Substitutions in a minibinder against flagellar assembly factor FliW

The target was flagellar assembly factor FliW from Actinomycetes.

Target sequence: MSLAPAHVHPVAPLPGLPEHLEFSLDGLDDDGILFALRSLADPAVRLFVVRPEAFFDGYAPGADADTREALALGEGDDPLLFVVVNPGAKGTPTTANLLAPVMVNPSTGAAAQVVLDGWPLRAPLG

Starting binder sequence: MTKKEAKKIVKKELKNLDDELIEIAEEVVDEVFSGSLDQYKFLKVEEELKEKVSDEAFEILFDVIVELYDKISIEILYDSLFN

A model of the two together, with the target as the first chain:
């Protein structure tokens, strides 16, 4: 399996983060499941993301043709999938955004947040 | 880390700042634990604080808040995902 790249660069700005064009992808666990996606311009700007296949059986969206071209994915190459997670609070579960995964070319770090259809914006975890 | 422990850290680390600044930091802690301050809203906290306080106070206050927000978030996420 391809390891997560140490750096990612969105091919178009991530929603809500228009001024941030390069990120580090910092591992937070020993199994490569939970990461902080931190802006290189400002490390206080970051998202927490997980590899969704570790938690959601049947969640394996593929990149469509436009996404594959934008990420420069070779034929037969699969992107890595990450989903933004929001930590829960008392009475509120931790959730994952299955509606809009971040897809990453593991060879180059090119990334895109892709809006899907039919998946929950706030899928409960834990 | 509990909310009570986080507020205790805020008061300790920021004790040389005026009470209004300490109250702002405690409000951020409350919002994190209530789930009302998501990651995108937190990104605007830096901009708002910079307009309200001296550069010296900002550096101290923001460093504490960012560190607590990250630490609390990571602990909650790790516990939710792996425990």
């Amino acid at each position: 399996m391809s390891l997560a790249p140490a750096h990612v660069h969105p091919v178009a700005p991530l929603p809500g983060l228009p001024e941030h064009l390069e990120f580090s992808l910092d591992g937070l666990d020993d199994d490569g499941i939970l990461f902080a996606l931190r802006s290189l311009a400002d490390p206080a700007v970051r998202l927490f993301v997980v590899r969704p296949e570790a938690f959601f059986d049947g969640y394996a969206p593929g990149a469509d043709a436009d996404t594959r071209e934008a990420l420069a994915l070779g034929e037969g190459d699969d992107p890595l999938l990450f989903v933004v997670v929001n930590p829960g609070a008392k009475g509120t579960p931790t959730t994952a955004n299955l509606l809009a995964p971040v897809m990453v070319n593991p060879s180059t770090g090119a990334a895109a947040q892709v809006v899907l259809d039919g998946w929950p914006l706030r899928a409960p975890l834990g | 880390m509990t909310k009570k422990e986080a507020k205790k850290i805020v008061k300790k680390e920021l004790k040389n700042l005026d009470d209004e600044l300490i109250e702002i930091a405690e409000e951020v802690v409350d919002e994190v634990f209530s789930g009302s301050l998501d990651q995108y809203k937190f990104l605007k906290v830096e901009e708002e604080l910079k307009e309200k306080v001296s550069d010296e106070a900002f550096e101290i206050l923001f460093d504490v808040i960012v560190e607590l927000y990250d630490k609390i978030s990571i602990e909650i996420l790790y516990d939710s995902l792996f425990n």

All structures and outcomes described here are a model's predictions and have not been checked by experiment.

Step 1. S34A changed a serine in the binder's second helix that only grazed target Ala89. With alanine in place, predicted affinity was higher, and this became the parent sequence. Ala34 made the same marginal contact, but binder Gln39 rearranged, giving up hydrogen bonds to target Asn86 and the Phe48 and Val85 backbones, bonding to the Ala44 backbone and packing against target Arg46. The benefit may have been indirect, since alanine suits a helix better than serine does.

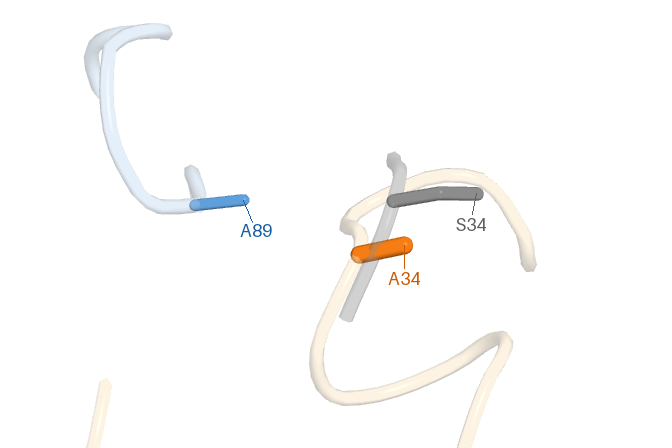
S34A beside target Ala89, with the old side chain in gray, the new one in orange and target residues in blue. Only one of the repeated predictions is pictured each time, with dashes for its possible hydrogen bonds; the text counts only contacts that most of the models share.

Step 2. Y40L/L43M/I74L altered the third and fourth helices. Tyr40 had hydrogen-bonded to the target's Pro15 backbone and rested on Gly16 and Leu17, Leu43 had brushed target Leu17 and Val45, and Ile74 had covered target Leu28 and Phe48. The model suggested that affinity stayed about where it was, so the parent sequence stood. Leu40 kept only Gly16 and Leu74 only Phe48, while Met43 packed more fully on Leu17 and Val45, perhaps offsetting the losses.

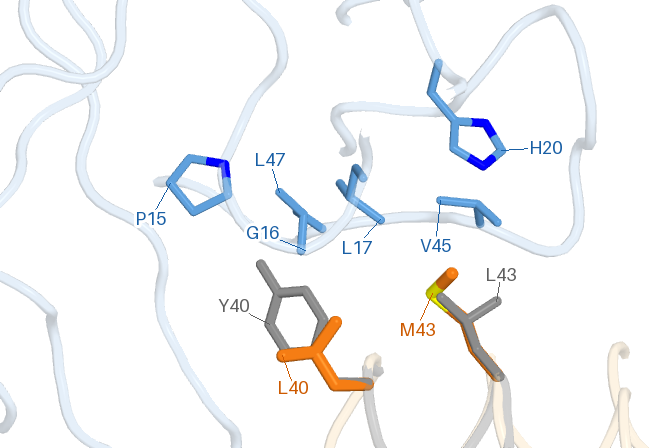
Y40L/L43M near target Pro15, Gly16, Leu17 and Val45.

Step 3. D70V replaced a fourth-helix aspartate that formed salt bridges with target Arg38 and Arg46. It was a large predicted setback and was dropped. Val70 could only lean on target Arg46, and binder Gln39 lost its hydrogen bond to that arginine. The likely cost was leaving these positive side chains without a countercharge.

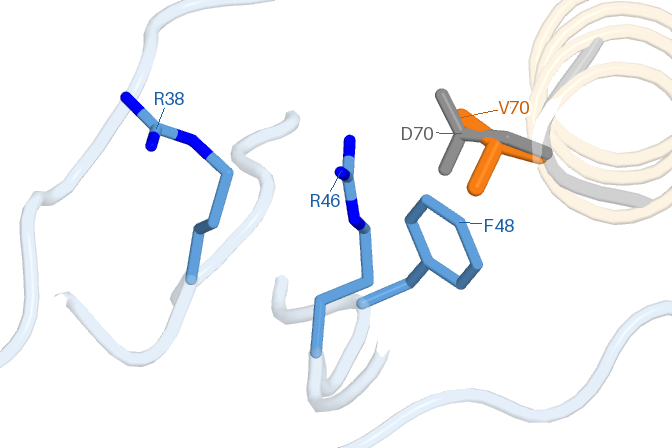
D70V with target Arg38, Arg46 and Phe48.

Step 4. Y40L/Y69K/F82R removed Tyr40 from the target's Pro15 to Leu17 loop, Tyr69 from target Arg46, and Phe82 from target Asp29, Ile33 and Leu34. The predicted direction of binding was sharply downward, and the set was discarded. Leu40 reached only Gly16, Lys69 put a positive charge beside target Arg46, and Arg82 found no steady partner. Y40L had been tolerated in the combination of step 2, so repulsion and the lost phenylalanine packing were the likelier causes.

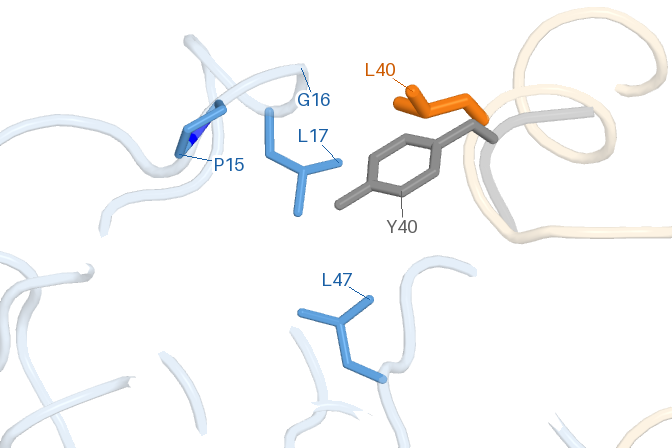
Y40L against target Pro15, Gly16, Leu17 and Leu47.

Step 5. F33V/D38Q/F62Y changed Phe33 and Asp38, which lightly touched target Ala89 and Asn86 respectively, and Phe62, which packed on target Ala44. Once these were in the sequence, predicted affinity was much lower, and none was kept. Tyr62 stayed on Ala44 and added a hydrogen bond to target Asp42, but Val33 and Gln38 made no steady contact, and binder Tyr40 left target Gly16 and Leu17. Shrinking Phe33 may have disturbed the binder's own packing, though the substitutions could not be separated.

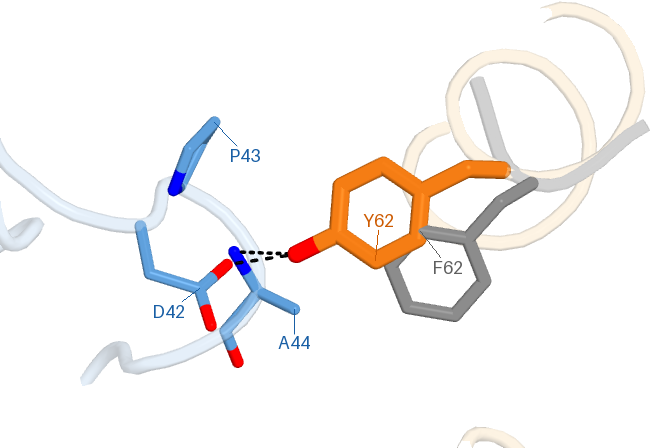
F62Y near target Asp42, Pro43 and Ala44, with the old binder laid onto the new pose.

Step 6. L81V shortened a leucine near the binder's C-terminus that sat against target Leu34, Phe55 and Leu125. The model put affinity lower than before, so leucine stayed. Val81 kept Leu34 and Phe55 and picked up target Ile33, but no longer reached Leu125, while binder Phe82 slipped off Leu34. Valine probably fitted this hydrophobic pocket less well.

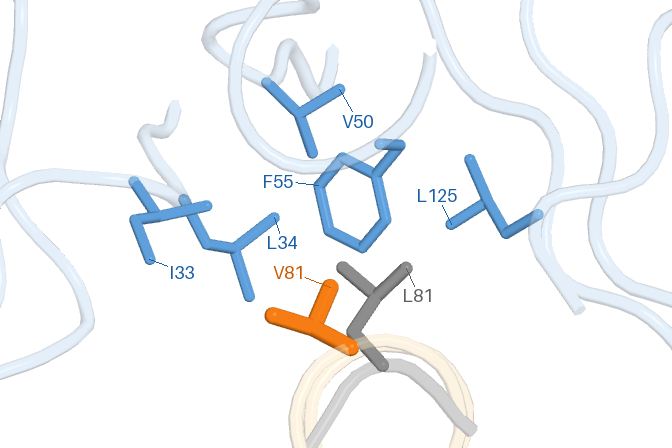
L81V among target Ile33, Leu34, Phe55 and Leu125.

Step 7. V45L/E46R/V53Y changed Val45 and Val53, neither in steady contact with FliW, and Glu46, whose negative charge lay close to target Asp42. The combination was a predicted improvement and became the parent sequence, retaining S34A. Binder Arg46 formed a salt bridge with Asp42, and binder Leu43 settled on target Ala44 and Val45, although binder Tyr40 lost target Leu17. Turning repulsion into attraction was the most plausible reason, but Leu45 and Tyr53, still off the interface, could have helped through the fold.

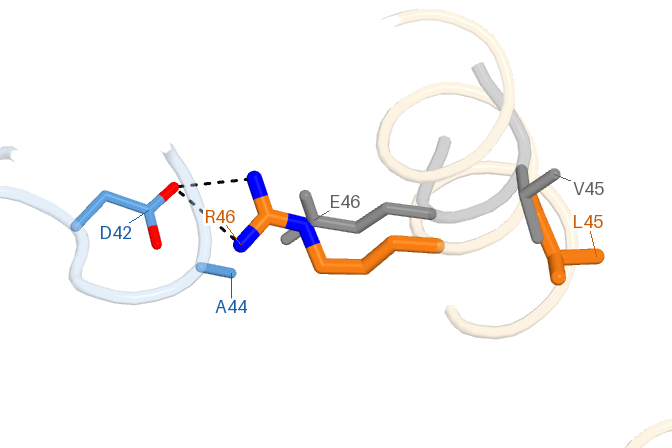
E46R and V45L near target Asp42 and Ala44.

Step 8. Y40K/S73N/L81E replaced Tyr40 on target Gly16, Ser73 on target Phe48, and Leu81 in the target's Leu34, Phe55 and Leu125 pocket. Predicted binding moved steeply downward, and the parent sequence was kept. The model could not place this variant with confidence, so there were no new contacts to interpret. Burying a glutamate among hydrophobic side chains would be costly, making L81E a reasonable but unproven suspect.

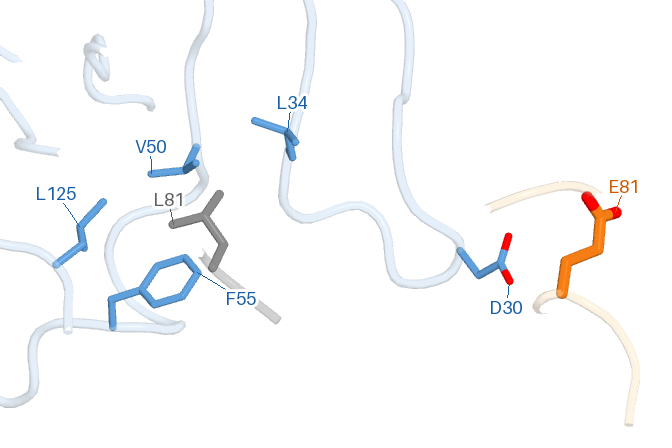
L81E near target Leu34, Phe55 and Leu125, with the variant laid onto the earlier design's pose.

Step 9. R46K/L81Y/F82Y changed the binder arginine paired with target Asp42, the pocket residue Leu81, and Phe82 on target Asp29, Ile33 and Leu34. With all three in place, expected affinity was far lower, and they were set aside. Lys46 preserved the salt bridge. Tyr81 hydrogen-bonded to Asp29 and packed on Asp29, Ile33 and Phe55, but left Leu34 and Leu125, and Tyr82 had no steady contact. The larger, more polar side chains probably unseated the end of the helix.

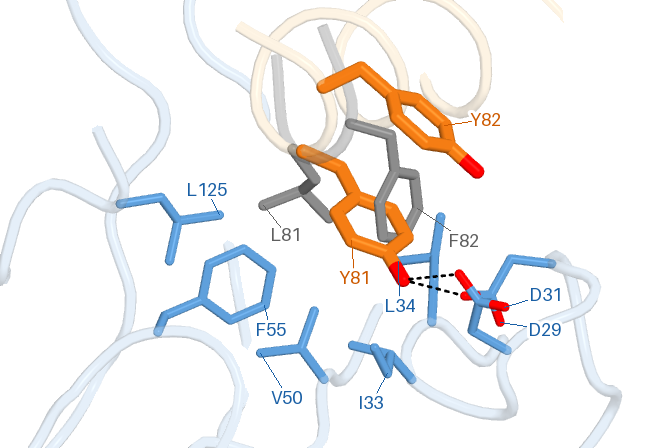
L81Y/F82Y near target Asp29, Ile33, Leu34, Phe55 and Leu125.

Step 10. Y40N/R46K/F82I replaced Tyr40 on target Gly16, binder Arg46 opposite target Asp42, and Phe82 on target Asp29, Ile33 and Leu34. The model suggested weaker binding than before, and the set was not adopted. Lys46 again held the salt bridge, but neither Asn40 nor Ile82 engaged the target steadily, and binder Leu81 lost target Leu125. Lost aromatic packing seemed the likelier cause, with a hydrophobic isoleucine apparently unable to stand in for Phe82.

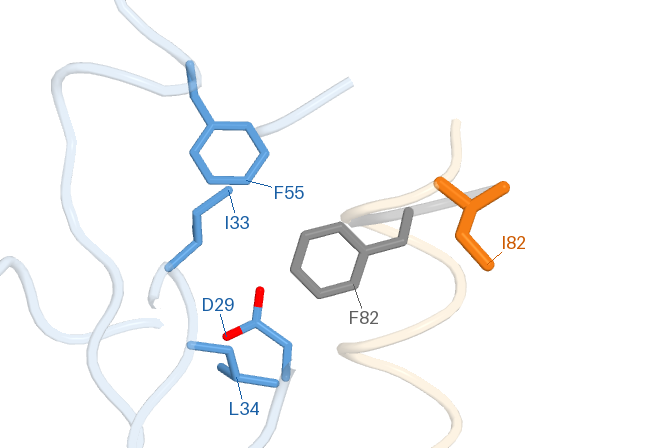
F82I near target Asp29, Ile33, Leu34 and Phe55.

Step 11. Q39M/R46Y/D70E altered Gln39, which hydrogen-bonded to target Arg46 and the Ala44 backbone, along with binder Arg46, paired with target Asp42, and Asp70, paired with target Arg38 and Arg46. This was likely a major setback, so the parent sequence remained. Glu70 kept its salt bridges, but Met39 traded hydrogen bonds for packing on target Leu17, Val45 and Leu47, and Tyr46 hardly reached Asp42. The lost polar interactions probably outweighed the new packing, though the longer glutamate may also have contributed.

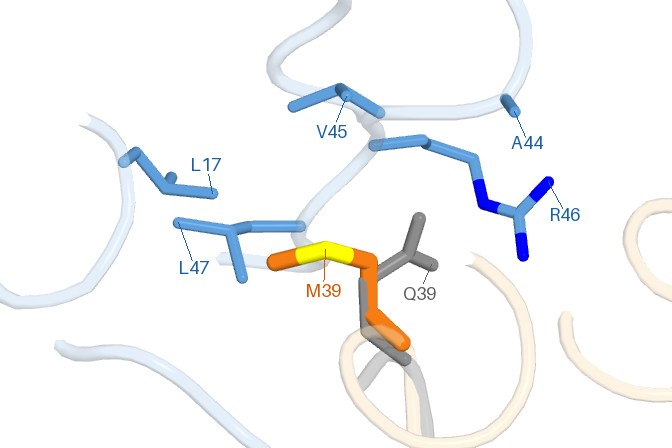
Q39M among target Leu17, Ala44, Val45, Arg46 and Leu47.

Step 12. D70V, now made in the parent sequence from step 7, again replaced the partner of target Arg38 and Arg46. The computed direction of binding was strongly downward, and aspartate was retained. Val70 merely packed on target Arg46. Binder Gln39 and Tyr40 gained packing on target Leu47, but this apparently could not make up for the salt bridges.

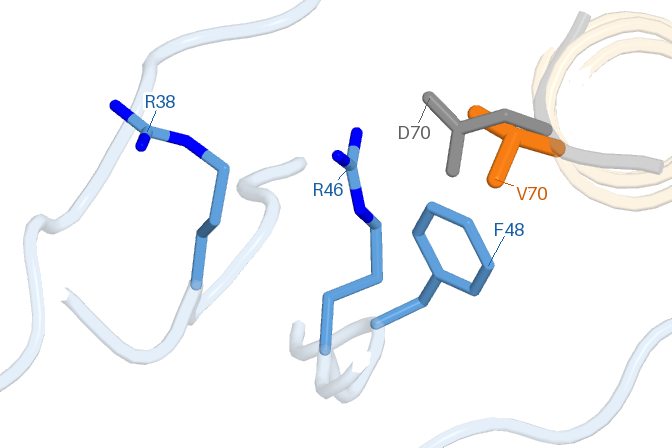
D70V beside target Arg38, Arg46 and Phe48.

Step 13. A34W/D70Q/I74V changed Ala34 at the edge of target Ala89, Asp70 at target Arg38 and Arg46, and Ile74 on target Leu28 and Phe48. Once they were introduced, predicted affinity was much lower, and they were dropped. Trp34 still only grazed Ala89, Val74 lost Leu28, and Gln70 packed on target Arg46 without any salt bridge. Together with D70V, this suggested that position 70 needed charge as well as polarity, although the other substitutions may have shared the cost.

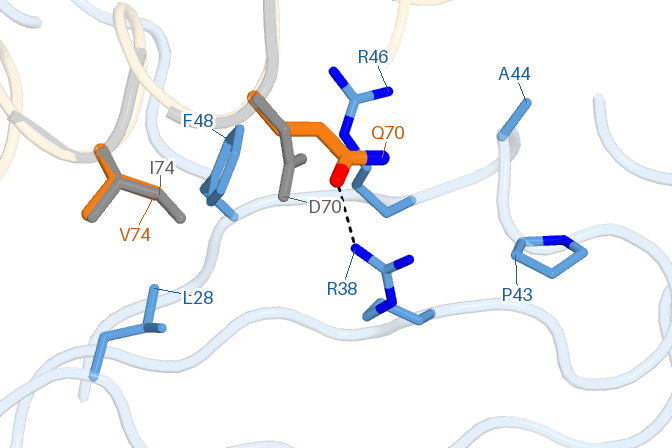
D70Q/I74V with target Leu28, Arg38, Arg46 and Phe48.

Step 14. A57E replaced a fourth-helix alanine with no steady target contact. The model left affinity essentially where it was, and the parent sequence did not change. Glu57 also stayed clear of FliW, so its charge presumably had little to act on.

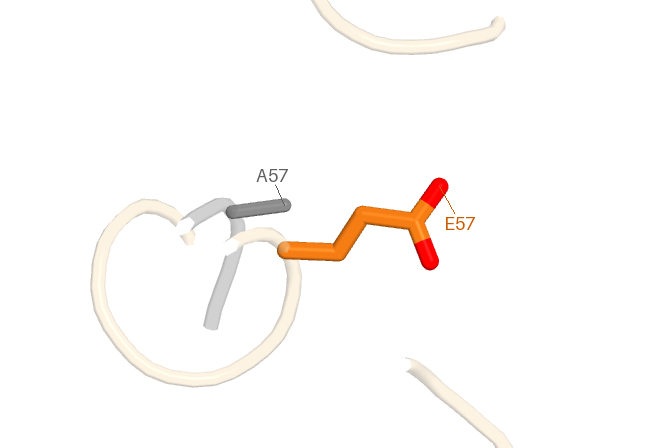
A57E, with no target residue close enough to be drawn.

Step 15. A34M/L77F/Y78F changed Ala34 near target Ala89, Leu77 on target Leu34, Phe48, Val85 and Pro87, and Tyr78 on target Asp29. The set was likely a severe setback and was not kept. Met34 remained marginal, yet Phe77 added target Asn86 and Thr94, and Phe78 added target Leu28 and Leu34, while binder Leu43 lost target Ala44. These contacts did not readily explain the result; crowding at position 77 was one possibility.

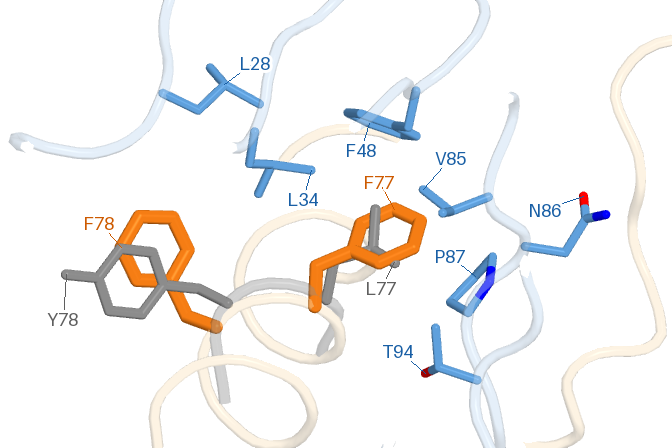
L77F/Y78F among target Leu28, Leu34, Phe48, Val85, Pro87 and Thr94.

Step 16. K44Q replaced a third-helix lysine that made no steady contact with FliW. Predicted binding showed no clear movement either way, and lysine stayed. Gln44 was likewise off the interface, which probably explained the indifference.

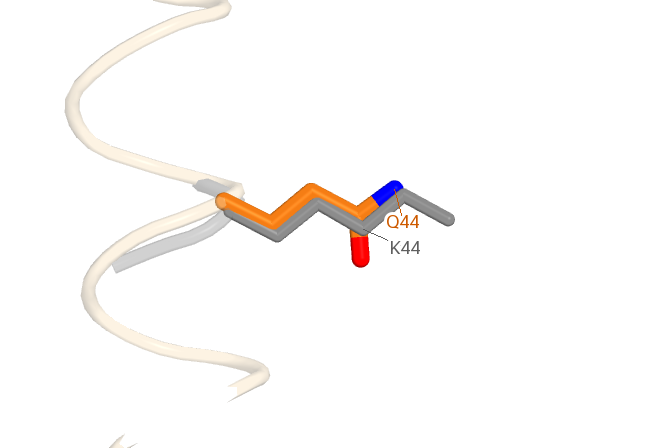
K44Q, with no target residue near enough to be shown.

The best design was the parent sequence from step 7, carrying S34A/V45L/E46R/V53Y. It had a confidently modelled interface and was predicted to bind far better than the starting design.

Final binder sequence: MTKKEAKKIVKKELKNLDDELIEIAEEVVDEVFAGSLDQYKFLKLREELKEKYSDEAFEILFDVIVELYDKISIEILYDSLFN

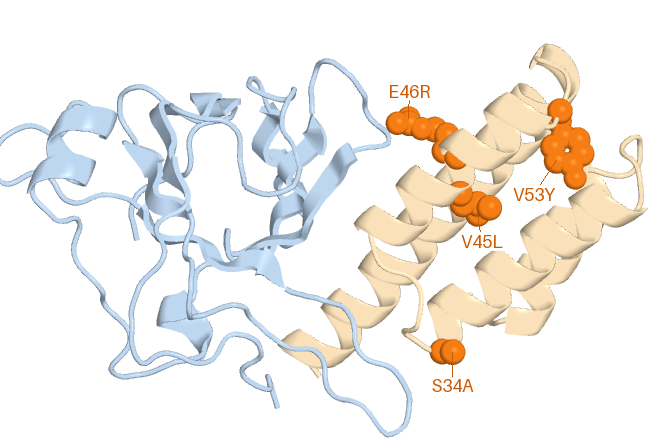
The final complex, with the target in pale blue, the binder in pale orange and side chains that differ from the start as orange spheres.

Against FliW, the predictions favored matched charges beside a closely fitted hydrophobic surface. The clearest preference was for an acid at binder position 70, facing target Arg38 and Arg46. A positive residue at position 46 suited target Asp42, and glutamine at 39 supplied hydrogen bonds to target Arg46 and the Ala44 backbone. Alanine was favored over serine at 34.

Along the fourth helix, the favored binder had Ile74 on target Leu28 and Phe48, Leu77 on Leu34, Phe48, Val85 and Pro87, Leu81 on Leu34, Phe55 and Leu125, and Phe82 on Asp29, Ile33 and Leu34. Of these, only Leu81 was tested alone. Binder Leu43, Phe62 and Val66 added nonpolar packing around target Ala44, while positions 44 and 57 tolerated the changes tried.

The predictions argued against neutralizing position 70 or shortening Leu81 and, less directly, against like charges near target Asp42 or Arg46, polar residues at 81 and 82, and extra bulk at 77. More contacts alone did not guarantee better predicted binding.